Client: The target is bacterial ribosomal RNA small subunit methyltransferase G. Where does my nanobody sit on it?

Target sequence: MLSFLKNNFPITPEASEKLKIYIDTLKEWNGRFNLTSFDDDQLWEEVVESSVIFADTIADLQPVRSSFNLCDIGSGAGIPGMIIKIVMPDIQVDLIEATGKKAVFLSEIKKKLGLEGLEIVNKDAREFALRDKKLYNVATGRAFGKKFMKYAFSLVSPEGYVLYYSKKIKKGEFEREPDCVRDYGRASVLIWKNG

Starting nanobody: EVQLVESGGGVVQPGGSLRLSCAASGFTFSLRRMYWYRQAAGIERELIASINRGGYTLYVKSVKGRFTISRDNSENTMYLQMNSLRAEDTGLYYCATRDNVTTLDPDDVHWGQGTLVTVSS

Co-folded model of the target and the binder:
């Protein structure tokens, strides 16, 4: 397991074991439900590595904060939000996922791994953003465009951040250009500061 | 224990260059994420650049393309090359590091004393 993770972000033996259990459980459930379109041999890169770059970025954002909560919008099988929670266990994480089957999977992982400070919110992201008044230090997202940004900014506290995964930055995809970009070569984390 | 000592600040004209250094001791430098922050008069400290243990960097928009963060793990030293300096770059520049990136404890953040950069004509 020598990889990007070992060289860039400290992964404890405990977190490494939890990641293995998560991946094995995802493979098992994906055989009964289509939780992800990735083949089994793509899961480590497309799920774990793609999520840990968010954790690496979050490490830059927390040096002066006493607490940190995060919502993962349209979390799916927990990408990136579940992985972030596993590798940064002290962060409070809400996983927002509208699909009932995916929410059940996320609850099973929470139970299996004994994760505390993790909530699965089985709601549409738009409905959650419009009705819930909870604000977050960070909102994370993947695979949806400019419509996502409106709801992400509404969920983030003043001075909070929106983080978005991108394999290829498209000009004009977002009405507001990112304030920062953390570039990992094959993928990037786009960063907007609220305010 | 943890000690961070910045140097290389000074007075420079707009368009000029400076190179800052941060000498580190009291921890395993090669395993730590390192940061540069700056503080202008009347403004809170702001992150301007970071470099993780694998050498991947982050820059805020106002310095991207002008500043370069780097590290030399054999010398336990981080650098900030500042080019095309502007008046708004004037401020006190701090290096920082963190004991543990997986926790939420602000007491894990360690700061240097700062080095002053003044950009004036």
């Amino acid at each position: 397991m020598l990889s990007f993770l070992k060289n860039n972000f400290p992964i404890t033996p405990e977190a490494s074991e939890k990641l293995k259990i998560y991946i094995d459980t995802l493979k098992e459930w994906n055989g009964r439900f289509n939780l992800t379109s990735f083949d089994d041999d793509q899961l480590w890169e497309e799920v774990v590595e793609s999520s840990v770059i968010f954790a690496d970025t979050i490490a830059d954002l927390q040096p002066v904060r006493s607490s940190f909560n995060l919502c993962d919008i349209g979390s799916g099988a927990g990408i990136p939000g579940m992985i972030i929670k596993i590798v940064m266990p002290d962060i409070q994480v809400d996983l927002i996922e509208a699909t009932g089957k995916k929410a059940v999977f996320l609850s099973e992982i929470k139970k299996k791994l004994g994760l505390e400070g993790l909530e699965i919110v089985n709601k549409d992201a738009r409905e959650f953003a419009l009705r819930d008044k909870k604000l977050y230090n960070v909102a994370t997202g993947r695979a949806f465009g400019k419509k996502f940004m409106k709801y992400a900014f509404s969920l983030v506290s003043p001075e909070g951040y929106v983080l978005y995964y991108s394999k290829k930055i498209k000009k004009g995809e977002f009405e507001r250009e990112p304030d920062c970009v953390r570039d990992y070569g094959r993928a990037s984390v786009l960063i907007w500061k609220n305010g | 224990e943890v000690q961070l000592v910045e140097s290389g600040g000074g007075v420079v004209q707009p368009g000029g260059s400076l190179r800052l250094s941060c000498a580190a001791s009291g921890f395993t430098f090669s395993l730590r994420r390192m940061y540069w922050y700056r503080q202008a008069a009347g403004i809170e400290r702001e992150l301007i650049a970071s470099i993780n243990r694998g050498g991947y960097t982050l820059y805020v928009k106002s310095v991207k393309g002008r500043f370069t963060i780097s590290r030399d793990n054999s010398e336990n030293t981080m650098y900030l090359q500042m080019n095309s300096l502007r008046a708004e770059d004037t401020g006190l520049y701090y290096c920082a590091t963190r004991d543990n990136v997986t926790t939420l404890d602000p007491d894990d953040v360690h700061w240097g004393q700062g080095t002053l950069v003044t950009v004036s004509s």

Consultant: It covers helices and adjoining loops and strands, where two aspartates lie among nonpolar patches. Every structure and outcome here is computed, and none is measured. Numbering is sequential along each chain, not by an antibody scheme.

Client: What does glycine 54 to tyrosine do in the binder's CDR2?

Consultant: Predicted affinity is lower. Gly54 makes a backbone-to-backbone hydrogen bond with target Asn7. Tyrosine instead bonds to the target's Lys6 backbone and rests against Asn7 and Asn8, while binder Ser50 and Asn52 lose hydrogen bonds. The ring seems to unsettle its neighbours.

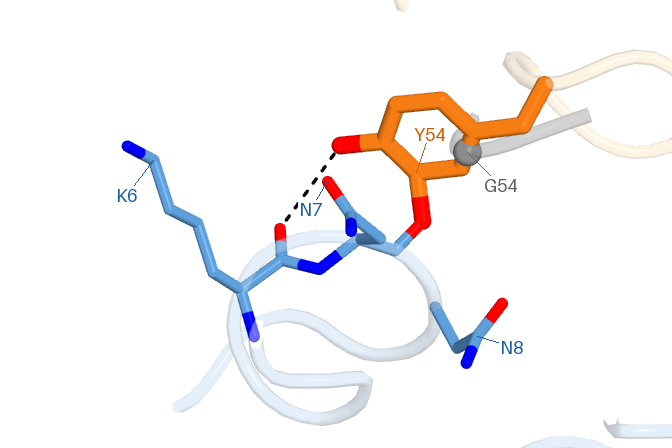
Glycine 54 to tyrosine beside target Lys6, Asn7 and Asn8, with the old residue gray, the new orange and the target blue. The close-ups each come from a single predicted structure, whose polar contacts are dashed; some don't hold up in repeat predictions, and the text doesn't count them.

Client: And glycine 54 to proline?

Consultant: This candidate is predicted to bind worse. Proline touches target Asn7 without the backbone bond, and binder Asn52 and Arg53 lose contacts with target Asn8. The loop probably needs glycine's flexibility, so Gly54 stays.

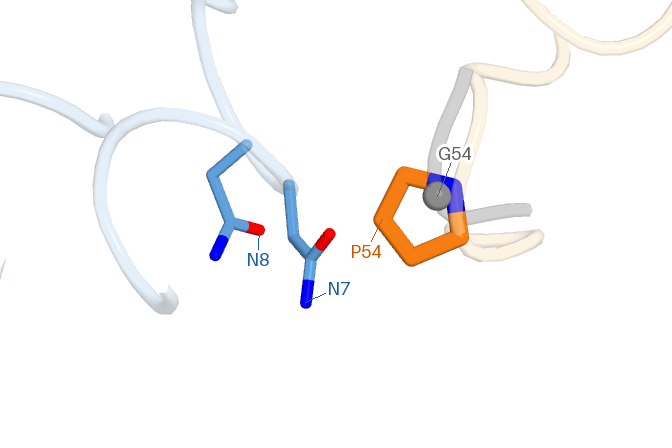
Glycine 54 to proline, with target Asn7 and Asn8.

Client: What about asparagine 52 to leucine, in the same loop?

Consultant: Predicted affinity is far lower. Asn52 hydrogen-bonds to target Asn8 and Asp56, which leucine's similarly sized but nonpolar side chain cannot do. That is a plausible cause, though the candidate has no reliable placement to inspect.

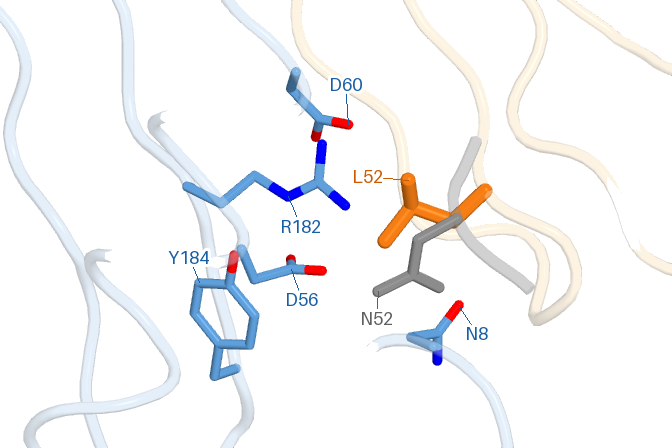
Asparagine 52 to leucine, with target Asn8, Asp56 and Asp60.

Client: How does threonine 103 to isoleucine fare, in CDR3?

Consultant: It is predicted to bind better and becomes the working design. Either residue only grazes target Asp90, so local contacts don't explain the gain. The effect may be indirect: binder Arg98 gains hydrogen bonds to the target backbone at Ala59 and Leu61, and binder Leu58 meets target Cys180.

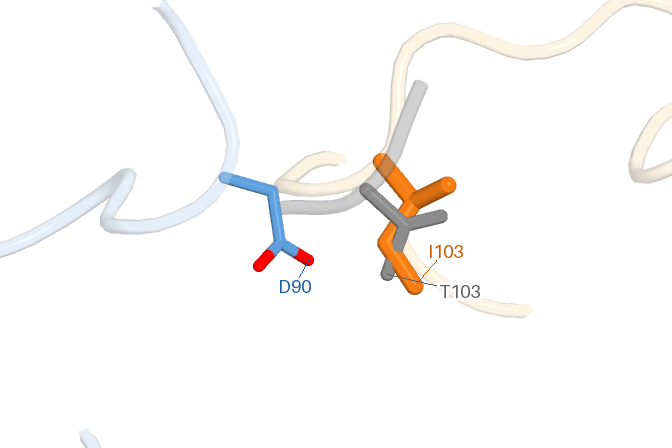
Threonine 103 to isoleucine, with target Asp90.

Client: In CDR1, what comes of arginine 33 to glutamine?

Consultant: Predicted affinity is about the same, so the edit isn't kept. Arg33 forms salt bridges with target Asp56 and Asp60 but lies near the target's positive Arg182. Glutamine hardly reaches any of them, so lost attraction and relieved repulsion may cancel.

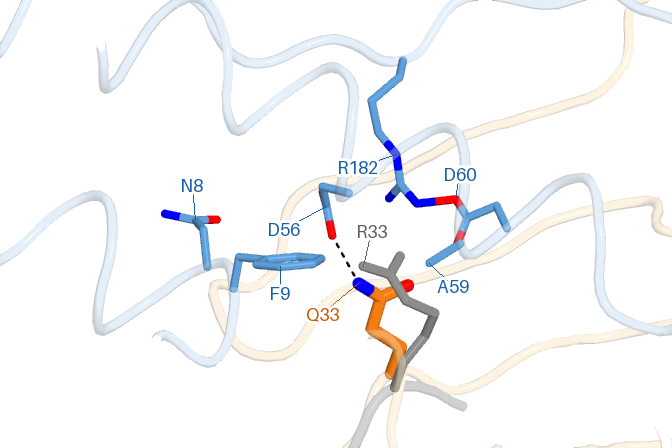
Arginine 33 to glutamine, with target Asp56, Asp60 and Arg182.

Client: And tyrosine 35 to asparagine, also in CDR1?

Consultant: Predicted affinity is higher, and the edit joins the working design. A hydrogen bond to the target's Ala59 backbone gives way to one with its Asp60. Binder Arg33 also settles against that aspartate, although binder Arg98 loses its recently gained bonds. A smaller polar group may fit this acidic spot more easily.

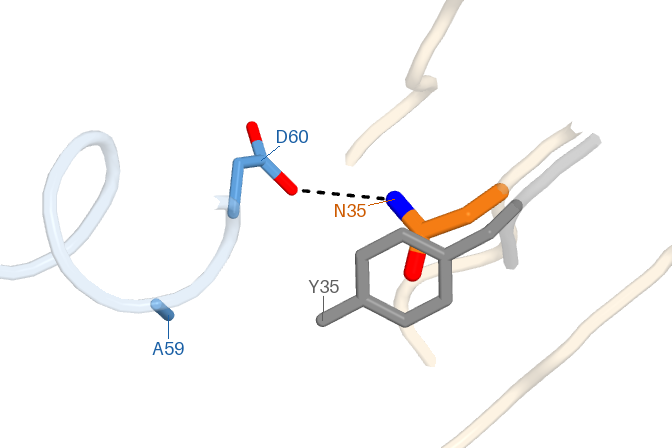
Tyrosine 35 to asparagine, with target Ala59 and Asp60.

Client: On that background, what about arginine 33 to asparagine?

Consultant: The candidate is predicted to bind better and is carried forward. Asn33 replaces the salt bridges with hydrogen bonds to target Asp56 and Asp60, while binder Asn35 loses its bond to the latter. Asparagine apparently engages both acids, as glutamine did not on the earlier background, without putting positive charge beside target Arg182.

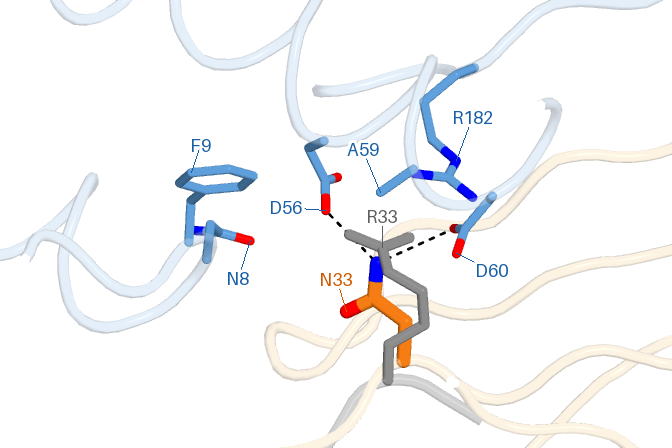
Arginine 33 to asparagine, with target Asp56, Asp60 and Arg182.

Client: What does aspartate 105 to isoleucine do in CDR3?

Consultant: It leaves predicted affinity essentially unchanged, and Asp105 stays. Aspartate only brushes target Val64, and isoleucine only brushes target Val64 and Arg65, so there is probably little surface for it to bury.

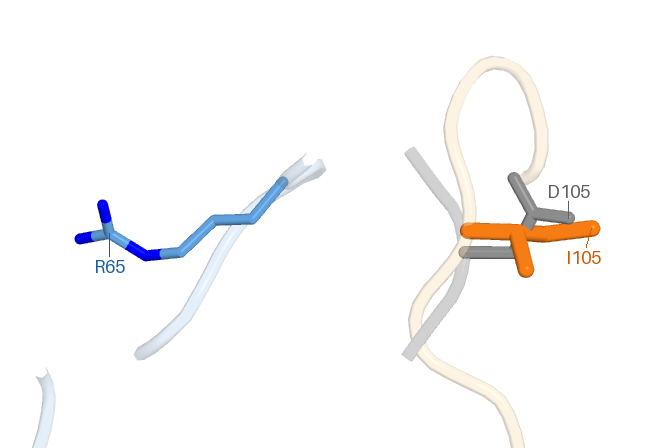
Aspartate 105 to isoleucine, with target Arg65.

Client: How about leucine 58 to tryptophan, in CDR2?

Consultant: That is predicted to bind far worse. Leu58 nestles against target Cys180, Arg182 and Ile191. With tryptophan no trustworthy complex emerges; the double ring may simply be too large for the space.

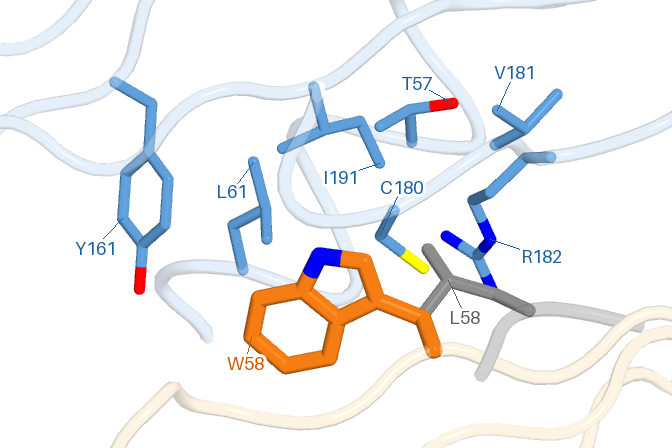
Leucine 58 to tryptophan, with target Cys180, Arg182 and Ile191.

Client: And proline 106 to methionine, in CDR3?

Consultant: Predicted binding is much the same, so proline remains. It lies against target Val64, whereas methionine skims target Pro63, Val64 and Arg65. The longer chain seems to find no pocket.

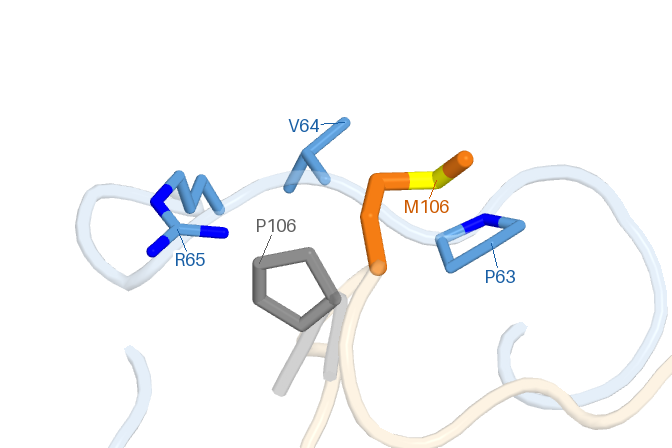
Proline 106 to methionine, with target Pro63, Val64 and Arg65.

Client: Back in CDR2, what happens with asparagine 52 to tyrosine?

Consultant: Predicted affinity is much lower, and the candidate cannot be placed with confidence. Tyrosine can hydrogen-bond, but presumably not with the compact geometry that links Asn52 to target Asn8 and Asp56. Taken with leucine, this suggests that both size and polarity matter.

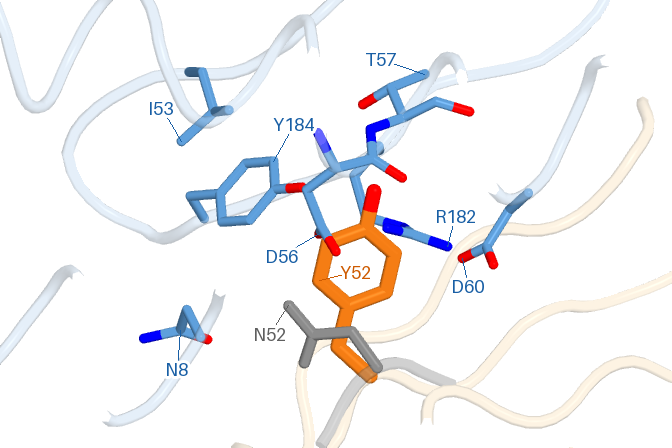
Asparagine 52 to tyrosine, overlaid on the earlier design's pose, with target Asn8, Asp56 and Asp60.

Client: What about arginine 98 to tyrosine, in CDR3?

Consultant: It is predicted to bind about as well, and isn't adopted. In the working design, Arg98 bonds to the target backbone at Ala59 and Gln62. Tyrosine instead lies against target Ala59, Asp60 and Pro63 and bonds to Asp60. With contacts elsewhere both gained and lost, it looks like an even trade.

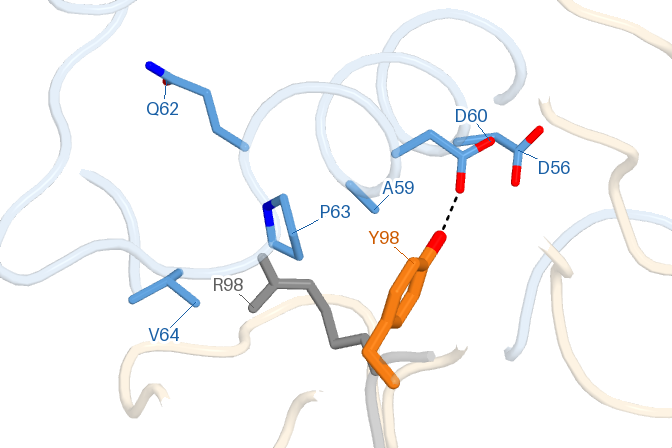
Arginine 98 to tyrosine, with target Ala59, Asp60, Gln62 and Pro63.

Client: And arginine 53 to proline, in CDR2?

Consultant: Here predicted affinity is lower. Arg53 bonds to the target's Lys6 backbone and leans on its Asn8 and Pro10. Proline scarcely reaches target Asn7 and Asn8, so the loss likely reflects its short reach and lack of a hydrogen-bond donor.

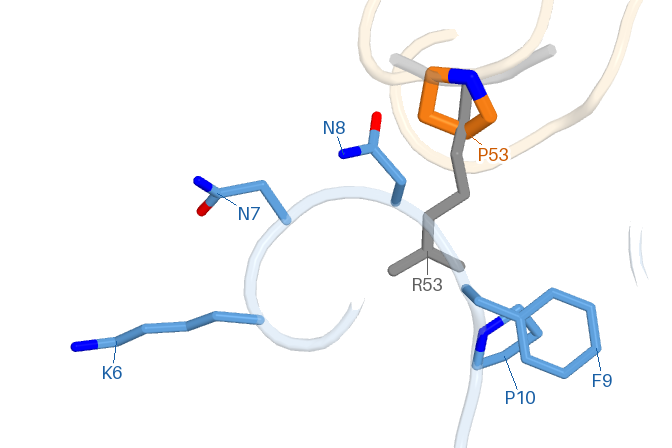
Arginine 53 to proline, with target Lys6, Asn7, Asn8 and Pro10.

Client: How does arginine 98 to histidine compare?

Consultant: Predicted affinity holds roughly level, and arginine stays. Histidine keeps the bond to the target's Ala59 backbone and swaps the one to Gln62 for one to Asp60. This position appears to accept quite different hydrogen-bond donors.

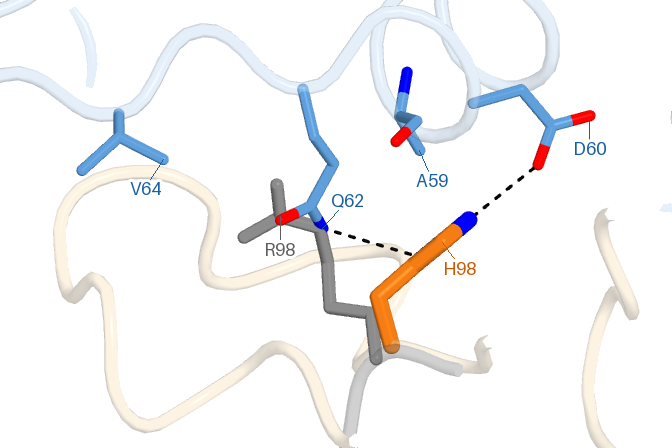
Arginine 98 to histidine, with target Ala59, Asp60 and Gln62.

Client: What does asparagine 35 to glutamate do in CDR1?

Consultant: The candidate is predicted to bind far worse, with no dependable pose. Asn35 now only grazes target Asp60, so lost contact is an unlikely cause. More probably, glutamate's negative charge is repelled by that aspartate.

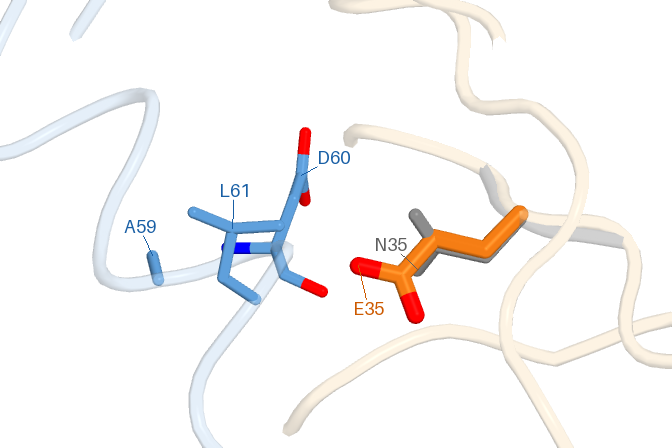
Asparagine 35 to glutamate, overlaid on the earlier design's pose, with target Ala59, Asp60 and Leu61.

Client: And leucine 58 to isoleucine, in CDR2?

Consultant: There is no clear change in predicted affinity, so leucine stays. Isoleucine keeps the contacts with target Cys180, Arg182 and Ile191 and adds Leu61, while binder Lys61 loses its backbone bond to target Asp179. The patch seems to tolerate a different shape at the same size.

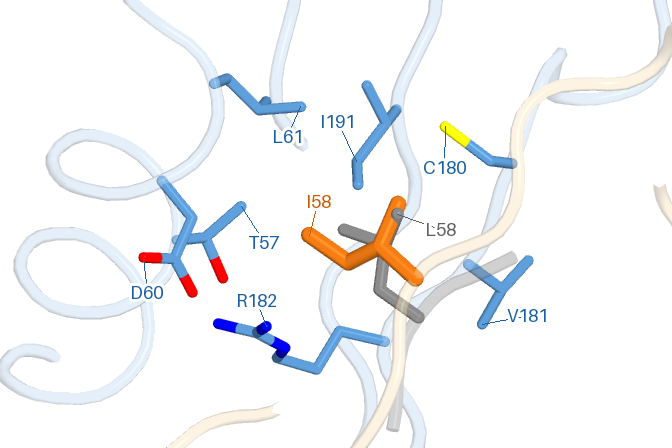
Leucine 58 to isoleucine, with target Leu61, Cys180, Arg182 and Ile191.

Client: Which design comes out best overall?

Consultant: The working design carrying threonine 103 to isoleucine, tyrosine 35 to asparagine and arginine 33 to asparagine. It is predicted to bind far better than the start, and its interface is modelled with confidence.

Final nanobody: EVQLVESGGGVVQPGGSLRLSCAASGFTFSLRNMNWYRQAAGIERELIASINRGGYTLYVKSVKGRFTISRDNSENTMYLQMNSLRAEDTGLYYCATRDNVTILDPDDVHWGQGTLVTVSS

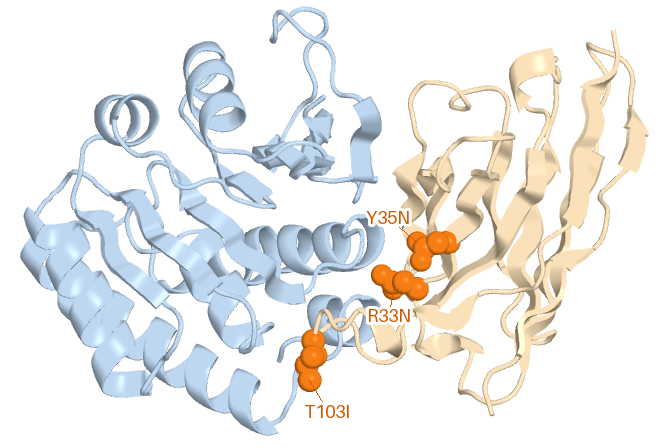
The final complex, with the target pale blue, the binder pale orange and side chains that differ from the start as orange spheres.

Client: So what does this target want from a binder?

Consultant: The predictions favor compact, neutral hydrogen-bonding groups facing target Asp56 and Asp60, as binder Asn33 and Asn52 provide, with a small neutral residue at binder position 35. In CDR2 they favor flexible Gly54, the reach of Arg53, and a leucine-sized nonpolar side chain at 58. In CDR3, they prefer isoleucine to threonine at 103 for unclear reasons, accept several donors at 98, and are indifferent to the edits tried at 105 and 106. Binder Val101 and Leu104 cover nonpolar surface around target Phe9 and Phe68 respectively, though no candidate tests them.

The changes to avoid in the binder, on these predictions, are negative charge at 35, a nonpolar or bulky residue at 52, proline at 53 or 54, and large aromatic rings at 54 or 58.